A nanobody against bacterial gluconokinase

The target was a bacterial gluconokinase, the enzyme that phosphorylates gluconate. The modelled site brought together a loop near its N-terminus, a central helix with the loop that follows, a later loop leading into a strand, and the C-terminal end.

Target sequence: MGHSPFLPPLVIMGVSGTGKTVLGAQVAHALDRRFVDADDLHSAANKAKMGSGVPLTDEDRAPWLDSVAVEAARTPAPVIACSALKRTYRDLLRRSAPSLVFIHLDGPREVIADHLARRDHEFMSPDLLDSQLATLEPLAAEEAHATVDVDQSIPDVLNAILDSVNRMSA

The binder was a nanobody of 118 residues, numbered here sequentially rather than by an antibody scheme.

Starting sequence: QVQLVESGGGLVQAGGSLRLSCVVSGSNFSSYNVGWYRQAPGKQRELVAAIFSDGGTYYVDSVKGRFTISKDNAKKTVYLQMNSLKPEDTADYFCNLLGIVEDGKFVWGQGTQVTVSS

Predicted starting complex, target first:
Amino acid sequence: MGHSPFLPPLVIMGVSGTGKTVLGAQVAHALDRRFVDADDLHSAANKAKMGSGVPLTDEDRAPWLDSVAVEAARTPAPVIACSALKRTYRDLLRRSAPSLVFIHLDGPREVIADHLARRDHEFMSPDLLDSQLATLEPLAAEEAHATVDVDQSIPDVLNAILDSVNRMSA
Amino acid sequence: QVQLVESGGGLVQAGGSLRLSCVVSGSNFSSYNVGWYRQAPGKQRELVAAIFSDGGTYYVDSVKGRFTISKDNAKKTVYLQMNSLKPEDTADYFCNLLGIVEDGKFVWGQGTQVTVSS
């Protein structure tokens, strides 16, 4: 009996400056899936706090993570851009969407900082980038994921993501 | 590397019960999360139940109260007890380490067929 390819919910994760939104939207389009940017699900209070360069606490994130978990559990499977930096955040999402796979956009700080510095219309405080990098907990072997290097052009990163997803589904 | 072997499927009348077994090879069994999936012909494979390494469980709404997932760490086996079976439960049933990949591909077993006659 032949089986259709399995495509799980995908979370495109990483710190700011790794291209989660741009790459996540393009991945969603290529896979004919809905795209969700988790940053759009933050409360106005959280958005103000991030805009002023103040890191969010776990208490700030709790209702936001609940909203992301609702989206991750929807059918058909979405592609979600979400930083997902702590294991506990990733665990919460997996409890609502157990088949979830993370695509970790990763790279050296200097590469990510350079990407942020080149953006004309959006600023990320250097202190916030450092806070995110300090917060990032490496994904464990038992966490379903793939890591994609961002030290290459956006089209090459996109191709690497799609190659990983297509290989998983074959 | 990791292999999963499903068994326990068969033909059963509506209202009946079956217990599926998934034997998982590998030294890290107790640390993994394990899911039971099903796939009817022409449909996408869907998760129906999961058991996490800490013993927590997950069920999709269509099987809550009818299916129970459990595990035996010593036997490296995950069970799916399926009660009050309905014709719409007819499918191939597969277990998986919840999306863990090897060599870039999800790892599935051969599956076990469950057929529920009306």

Every structure and every effect of a mutation was computed, not measured. In the starting model, the binder's CDR2 lay against target Arg95 and Pro98, and its CDR3 reached target Glu142, Ala144 and Met168. Aromatic residues of the binder's framework met target Phe6. This design served as the first running best.

1. Glutamate in place of both Phe52 and Gly56 on the binder: predicted binding was far down against the running best. In CDR2, Phe52 had rested on target Arg95 and Pro98, while Gly56 only grazed Arg95. The variant could not be placed reliably on the target. Acids might seem suited to an arginine, but binder Asp54 already formed a salt bridge with it, and losing the ring may have cost more than added charge could repay.

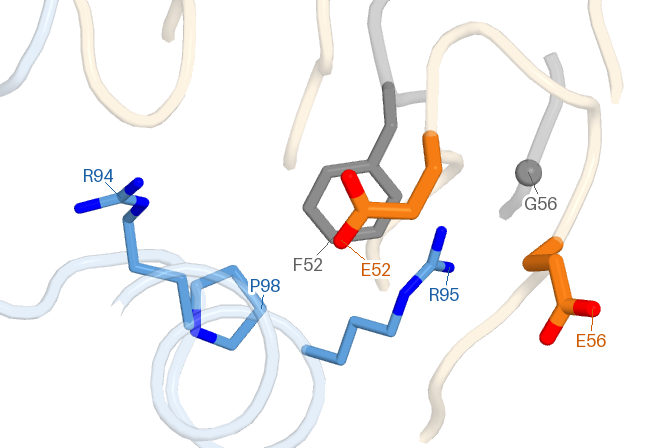
Glutamates in place of binder Phe52 and Gly56 near target Arg94, Arg95 and Pro98, with old side chains gray, new ones orange and target residues blue. These views use one predicted model apiece and draw its polar contacts as dashes; some don't hold up in repeat predictions, and the text doesn't count them.

2. It was leucine in place of binder Val101 whose consequences came next: predicted binding worsened greatly. This CDR3 valine had leaned on target Met168, and with leucine no dependable arrangement emerged. Both side chains are hydrophobic and they differ by one carbon, so the contacts did not explain so large a loss.

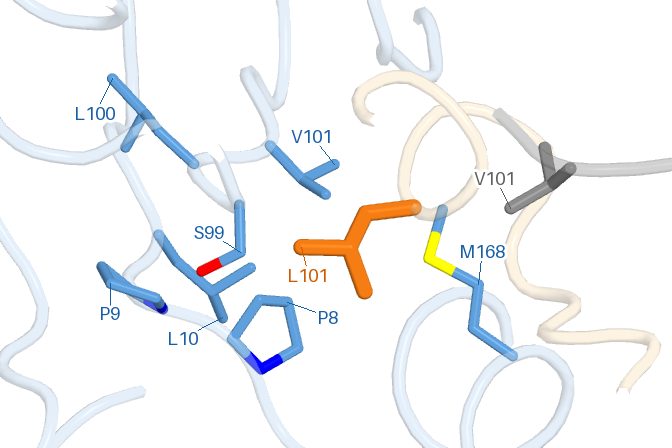
Leucine in place of binder Val101, overlaid on the earlier pose near target Pro8, Val101 and Met168.

3. With tyrosine in place of Phe52 and arginine in place of Leu98, the binder was expected to hold the target far less avidly. Both original residues had touched target Pro98, one from CDR2 and one from CDR3, and the variant's position was uncertain. A hydroxyl and a charge probably suited the nonpolar proline ring poorly, although their effects could not be separated.

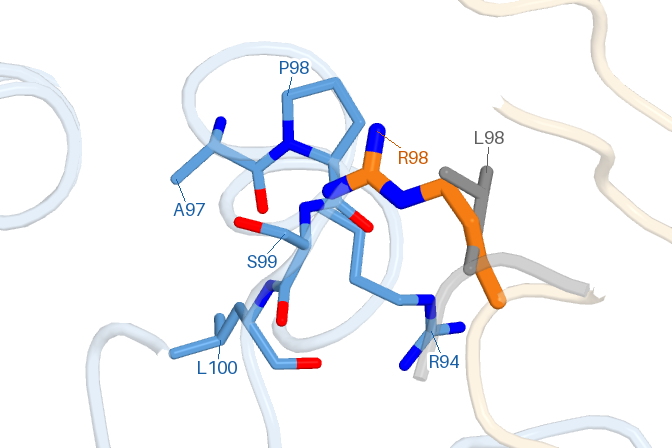
Arginine in place of binder Leu98, overlaid on the earlier pose near target Arg94, Pro98 and Ser99.

4. With arginine in place of binder Lys105, the predicted association improved. The CDR3 lysine had brushed target Arg167 and Met168; arginine kept these faint contacts and also reached Ala170. Elsewhere, binder Phe52 gained contact with target Arg94. The broader guanidinium group may have fitted the target's C-terminal end better, though such light contacts explained little. This variant became the running best.

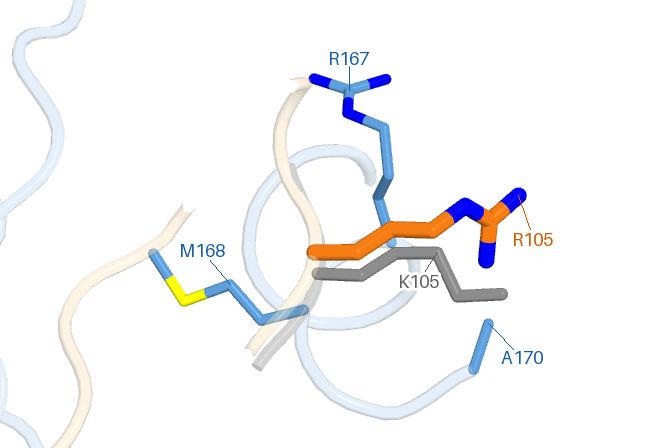
Arginine in place of binder Lys105, beside target Arg167, Met168 and Ala170.

5. Glycine in place of Phe52 and leucine in place of Gly56 on the binder: computed binding fell steeply from the running best. Phe52 had covered target Arg94, Arg95 and Pro98, whereas Gly56 scarcely reached Arg95. No convincing complex was found. Glycine removed the ring entirely, and a leucine further along the loop presumably could not replace that surface.

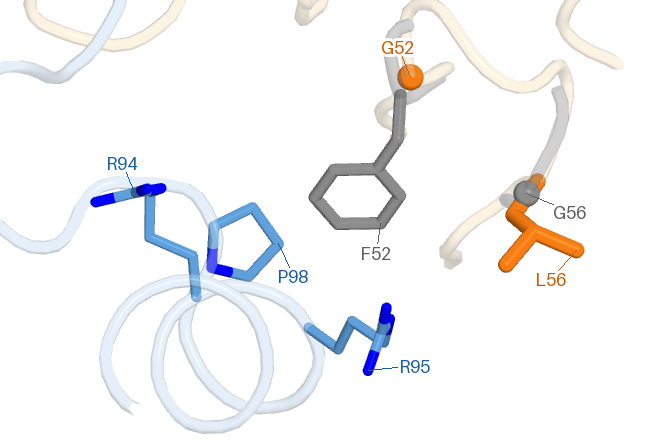
Glycine in place of binder Phe52 and leucine in place of Gly56, near target Arg94, Arg95 and Pro98.

6. Leucine in place of binder Val101 was examined again, now alongside Arg105: predicted binding worsened greatly. Valine had still been touching target Met168, and the leucine variant again lacked a trustworthy placement. Arg105 thus did not make this mutation acceptable.

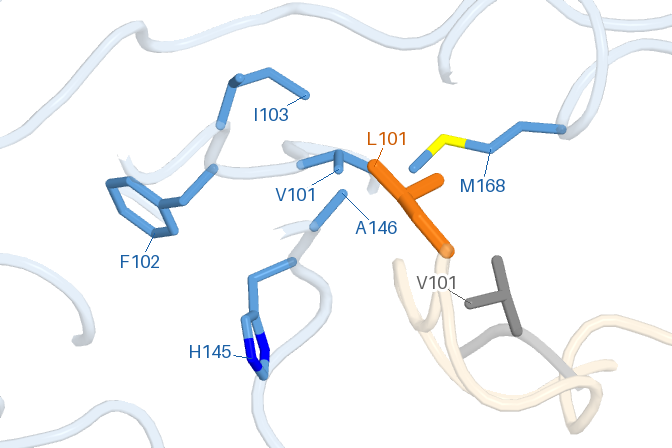
Leucine in place of binder Val101, overlaid on the earlier pose near target Val101, His145 and Met168.

7. With phenylalanine in place of Gly56, leucine in place of Val101 and glycine in place of Asp103, the binder was predicted to hold the target more avidly. Phe56 turned a glancing contact with target Arg95 into a substantial one, as an aromatic ring can against arginine. Leu101 kept the contact with target Met168, and Gly103, like the aspartate, merely skimmed target Arg167. Since leucine alone had twice been harmful, its effect evidently depended on context: perhaps glycine loosened CDR3, or the new ring compensated. All three mutations passed into the running best.

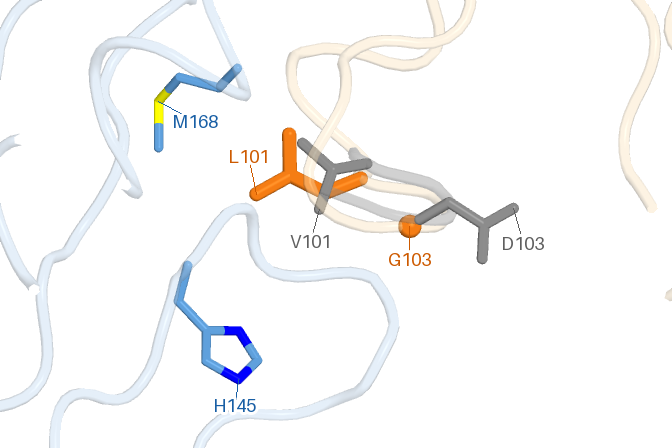
Leucine in place of binder Val101 and glycine in place of Asp103, near target His145 and Met168.

8. With alanine in place of binder Ser31 and serine in place of Gly104, the modelled association deteriorated sharply. Ser31 in CDR1 had hardly met target Glu142, but Gly104 in CDR3 had formed a backbone hydrogen bond with target Met168. The variant had no well-defined position. Glycine permits backbone shapes that serine disfavors, making position 104 the likelier cause, though it was not tested alone.

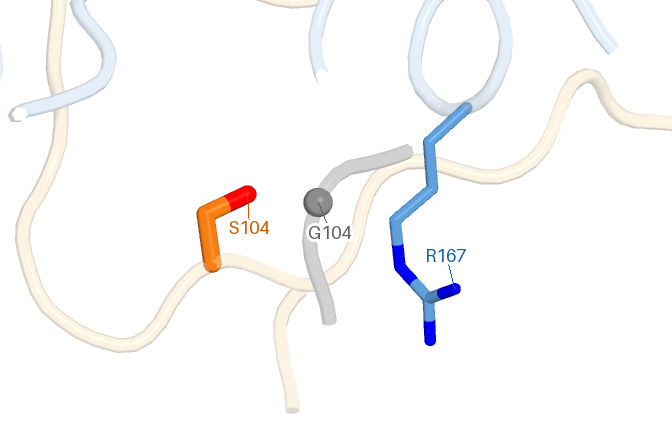
Serine in place of binder Gly104, overlaid on the earlier pose near target Arg167.

9. Tyrosine in place of Phe106 on the binder: predicted binding was down against the running best. This CDR3 phenylalanine had nestled among target Phe6, Pro8, Val101 and Met168. Tyrosine kept Phe6 and Met168 and made a backbone hydrogen bond to the latter, but lost Pro8 and Val101. Its hydroxyl probably kept the ring from settling fully into this hydrophobic patch.

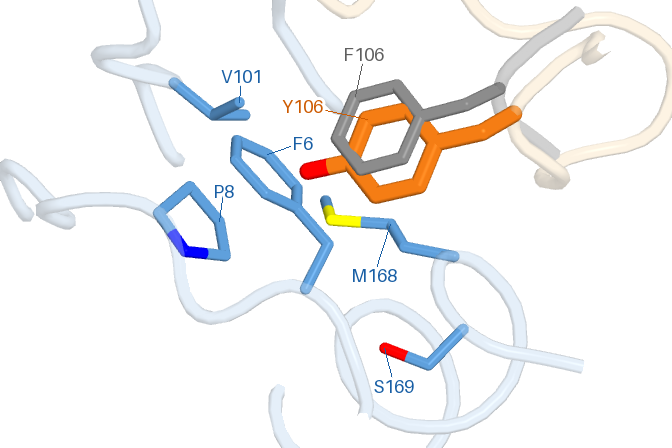
Tyrosine in place of binder Phe106, among target Phe6, Pro8, Val101 and Met168.

10. It was histidine in place of binder Arg105 whose consequences were computed here: binding worsened greatly. In the running best, the arginine lay against target Arg167 and Ala170; with histidine, the docking became uncertain. Lysine and arginine had both been accommodated, suggesting that this position needed a length, flexibility or positive charge that histidine lacked.

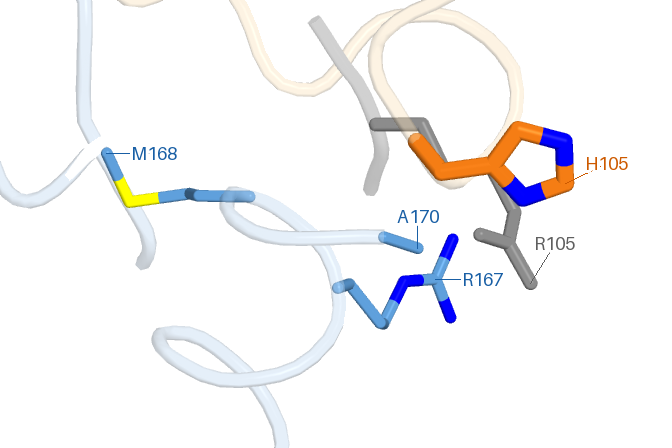
Histidine in place of binder Arg105, near target Arg167, Met168 and Ala170.

11. With tryptophan in place of Phe52 and glutamate in place of Phe106, the binder was expected to bind far less avidly. Phe52 had spanned target Arg94, Arg95 and Pro98, and Phe106 had filled the patch of target Phe6, Pro8, Val101 and Met168. No reliable complex remained. A charge in that nonpolar patch could have sufficed for the loss, so little could be concluded about tryptophan.

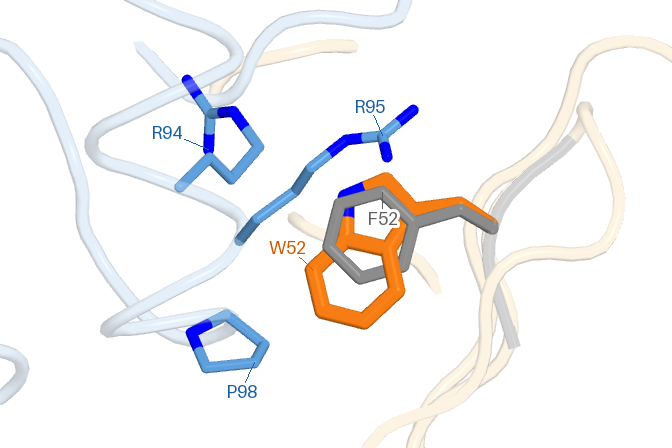
Tryptophan in place of binder Phe52, overlaid on the earlier pose near target Arg94, Arg95 and Pro98.

12. With serine in place of binder Ile100, the predicted association deteriorated severely. The CDR3 isoleucine had pressed against target Glu142, and the variant found no settled placement. Although glutamate is charged, the carbons of its side chain offer nonpolar surface, which a small polar serine probably could not cover. Isoleucine may also have steadied the loop.

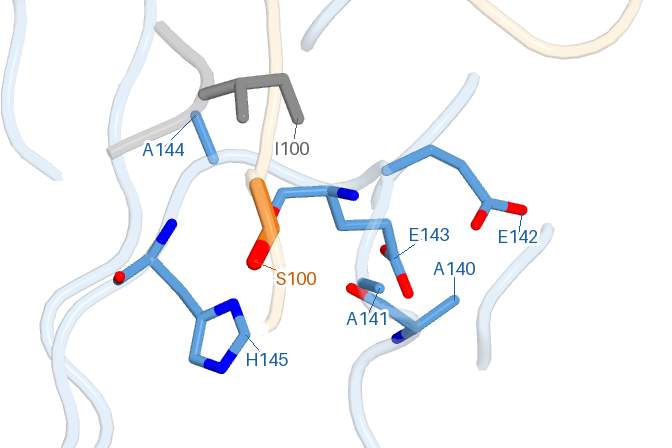
Serine in place of binder Ile100, overlaid on the earlier pose near target Glu142, Glu143 and Ala144.

13. Arginine in place of Tyr58, asparagine in place of Ile100 and glutamate in place of Phe106 on the binder: computed binding dropped far below the running best. The original residues had met, respectively, target Pro98, Glu142 and the hydrophobic patch around Phe6. The variant could not be positioned with confidence. Three contacts had become more polar at once, so none could be singled out, though the changes at 100 and 106 echoed earlier losses.

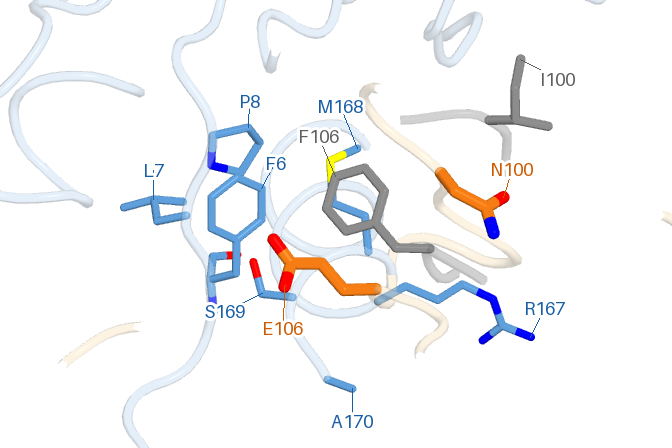
Glutamate in place of binder Phe106 and asparagine in place of Ile100, overlaid on the earlier pose with target Phe6, Pro8 and Met168.

14. It was asparagine in place of both binder Ser31 and Tyr58 whose consequences followed: predicted binding improved. Position 31 gave up its faint touch on target Glu142 and had no lasting contact. In CDR2, Asn58 kept the tyrosine's contact with target Pro98 and added a hydrogen bond to the backbone of target Arg95. Elsewhere, binder Tyr37 met target Ser99, binder Arg45 met target Phe6, and binder Gly99 formed a backbone hydrogen bond with target Ala144. The short amide at 58 was the more plausible contributor, but was not isolated. Both mutations joined the running best.

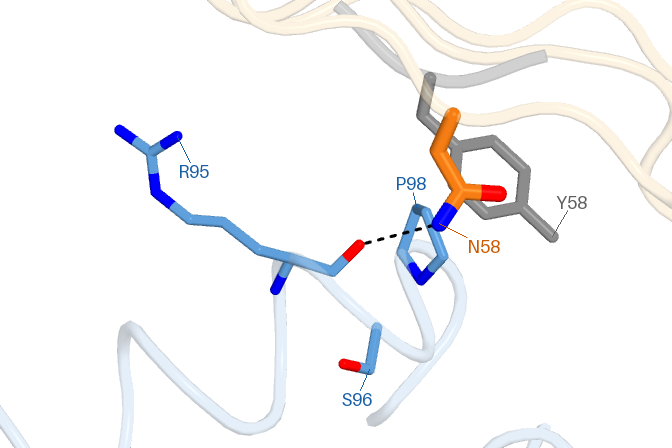
Asparagine in place of binder Tyr58, beside target Arg95, Ser96 and Pro98.

15. With arginine in place of Gly103 and threonine in place of Arg105, the binder was predicted to bind much less avidly. Gly103 had sat at the fringe of target Arg167, while Arg105 lay along it. The variant gave no credible arrangement. Threonine probably lacked the reach of arginine, and the new positive charge at 103 may have been repelled by Arg167.

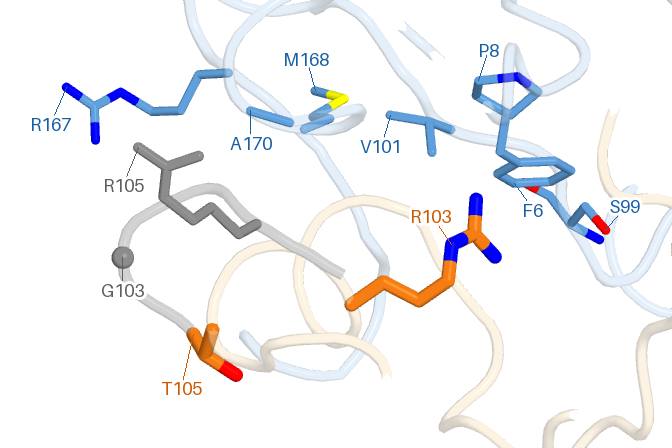
Threonine in place of binder Arg105 and arginine in place of Gly103, overlaid on the earlier pose with target Arg167, Met168 and Ala170.

16. With glutamate in place of binder Phe56 and arginine in place of Leu101, the modelled association deteriorated sharply. Phe56 had rested on target Arg95, and Leu101 on target Ala144 and Met168. The variant's placement was unresolved. Both mutations exchanged a nonpolar contact for a charge, and either may have been responsible.

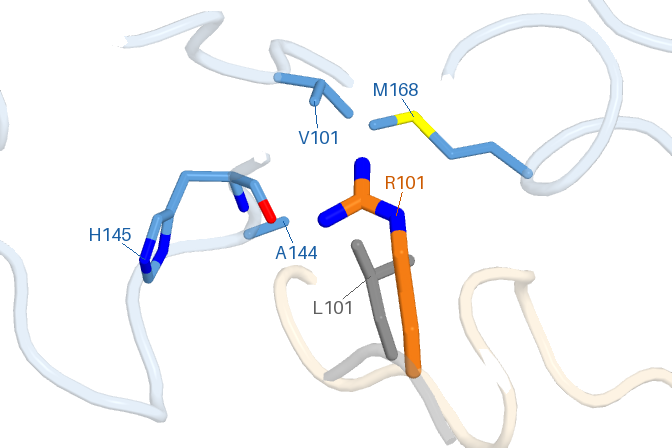
Arginine in place of binder Leu101, overlaid on the earlier pose near target Ala144, His145 and Met168.

The best design overall was variant 14, which carried Asn31, Phe56, Asn58, Leu101, Gly103 and Arg105. Its interface was modelled with confidence, and its predicted binding was far better than that of the starting design.

Final sequence: QVQLVESGGGLVQAGGSLRLSCVVSGSNFSNYNVGWYRQAPGKQRELVAAIFSDGFTNYVDSVKGRFTISKDNAKKTVYLQMNSLKPEDTADYFCNLLGILEGGRFVWGQGTQVTVSS

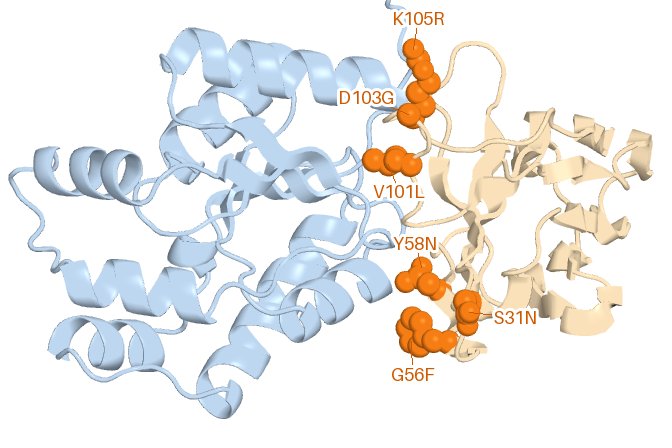
The final complex, with the target pale blue, the binder pale orange and side chains that differ from the start as orange spheres.

The predictions favored a largely nonpolar interface secured by a few polar bonds. Around target Arg95 and Pro98, they favored binder Phe52, Phe56 and Leu98, with Asp54 forming a salt bridge and Asn58 bonding to the backbone. At target Phe6, Pro8, Val101 and Met168, they preferred the plain ring of binder Phe106, with framework Tyr37, Arg45 and Trp108 also meeting Phe6. In CDR3, they further favored isoleucine at 100 against target Glu142, arginine at 105 along target Arg167, and the glycines at 99 and 104, whose backbones bonded to target Ala144 and Met168. Leucine at binder position 101 succeeded only in company with Phe56 and Gly103.

The clearest things to avoid, by these predictions, were a hydroxyl on the ring at binder position 106, a small polar residue at 100 and histidine at 105. Replacing Phe52 or Gly104, or putting charges at 56, 58, 98, 101 or 106, was also disfavored, although those mutations were only ever seen in combinations.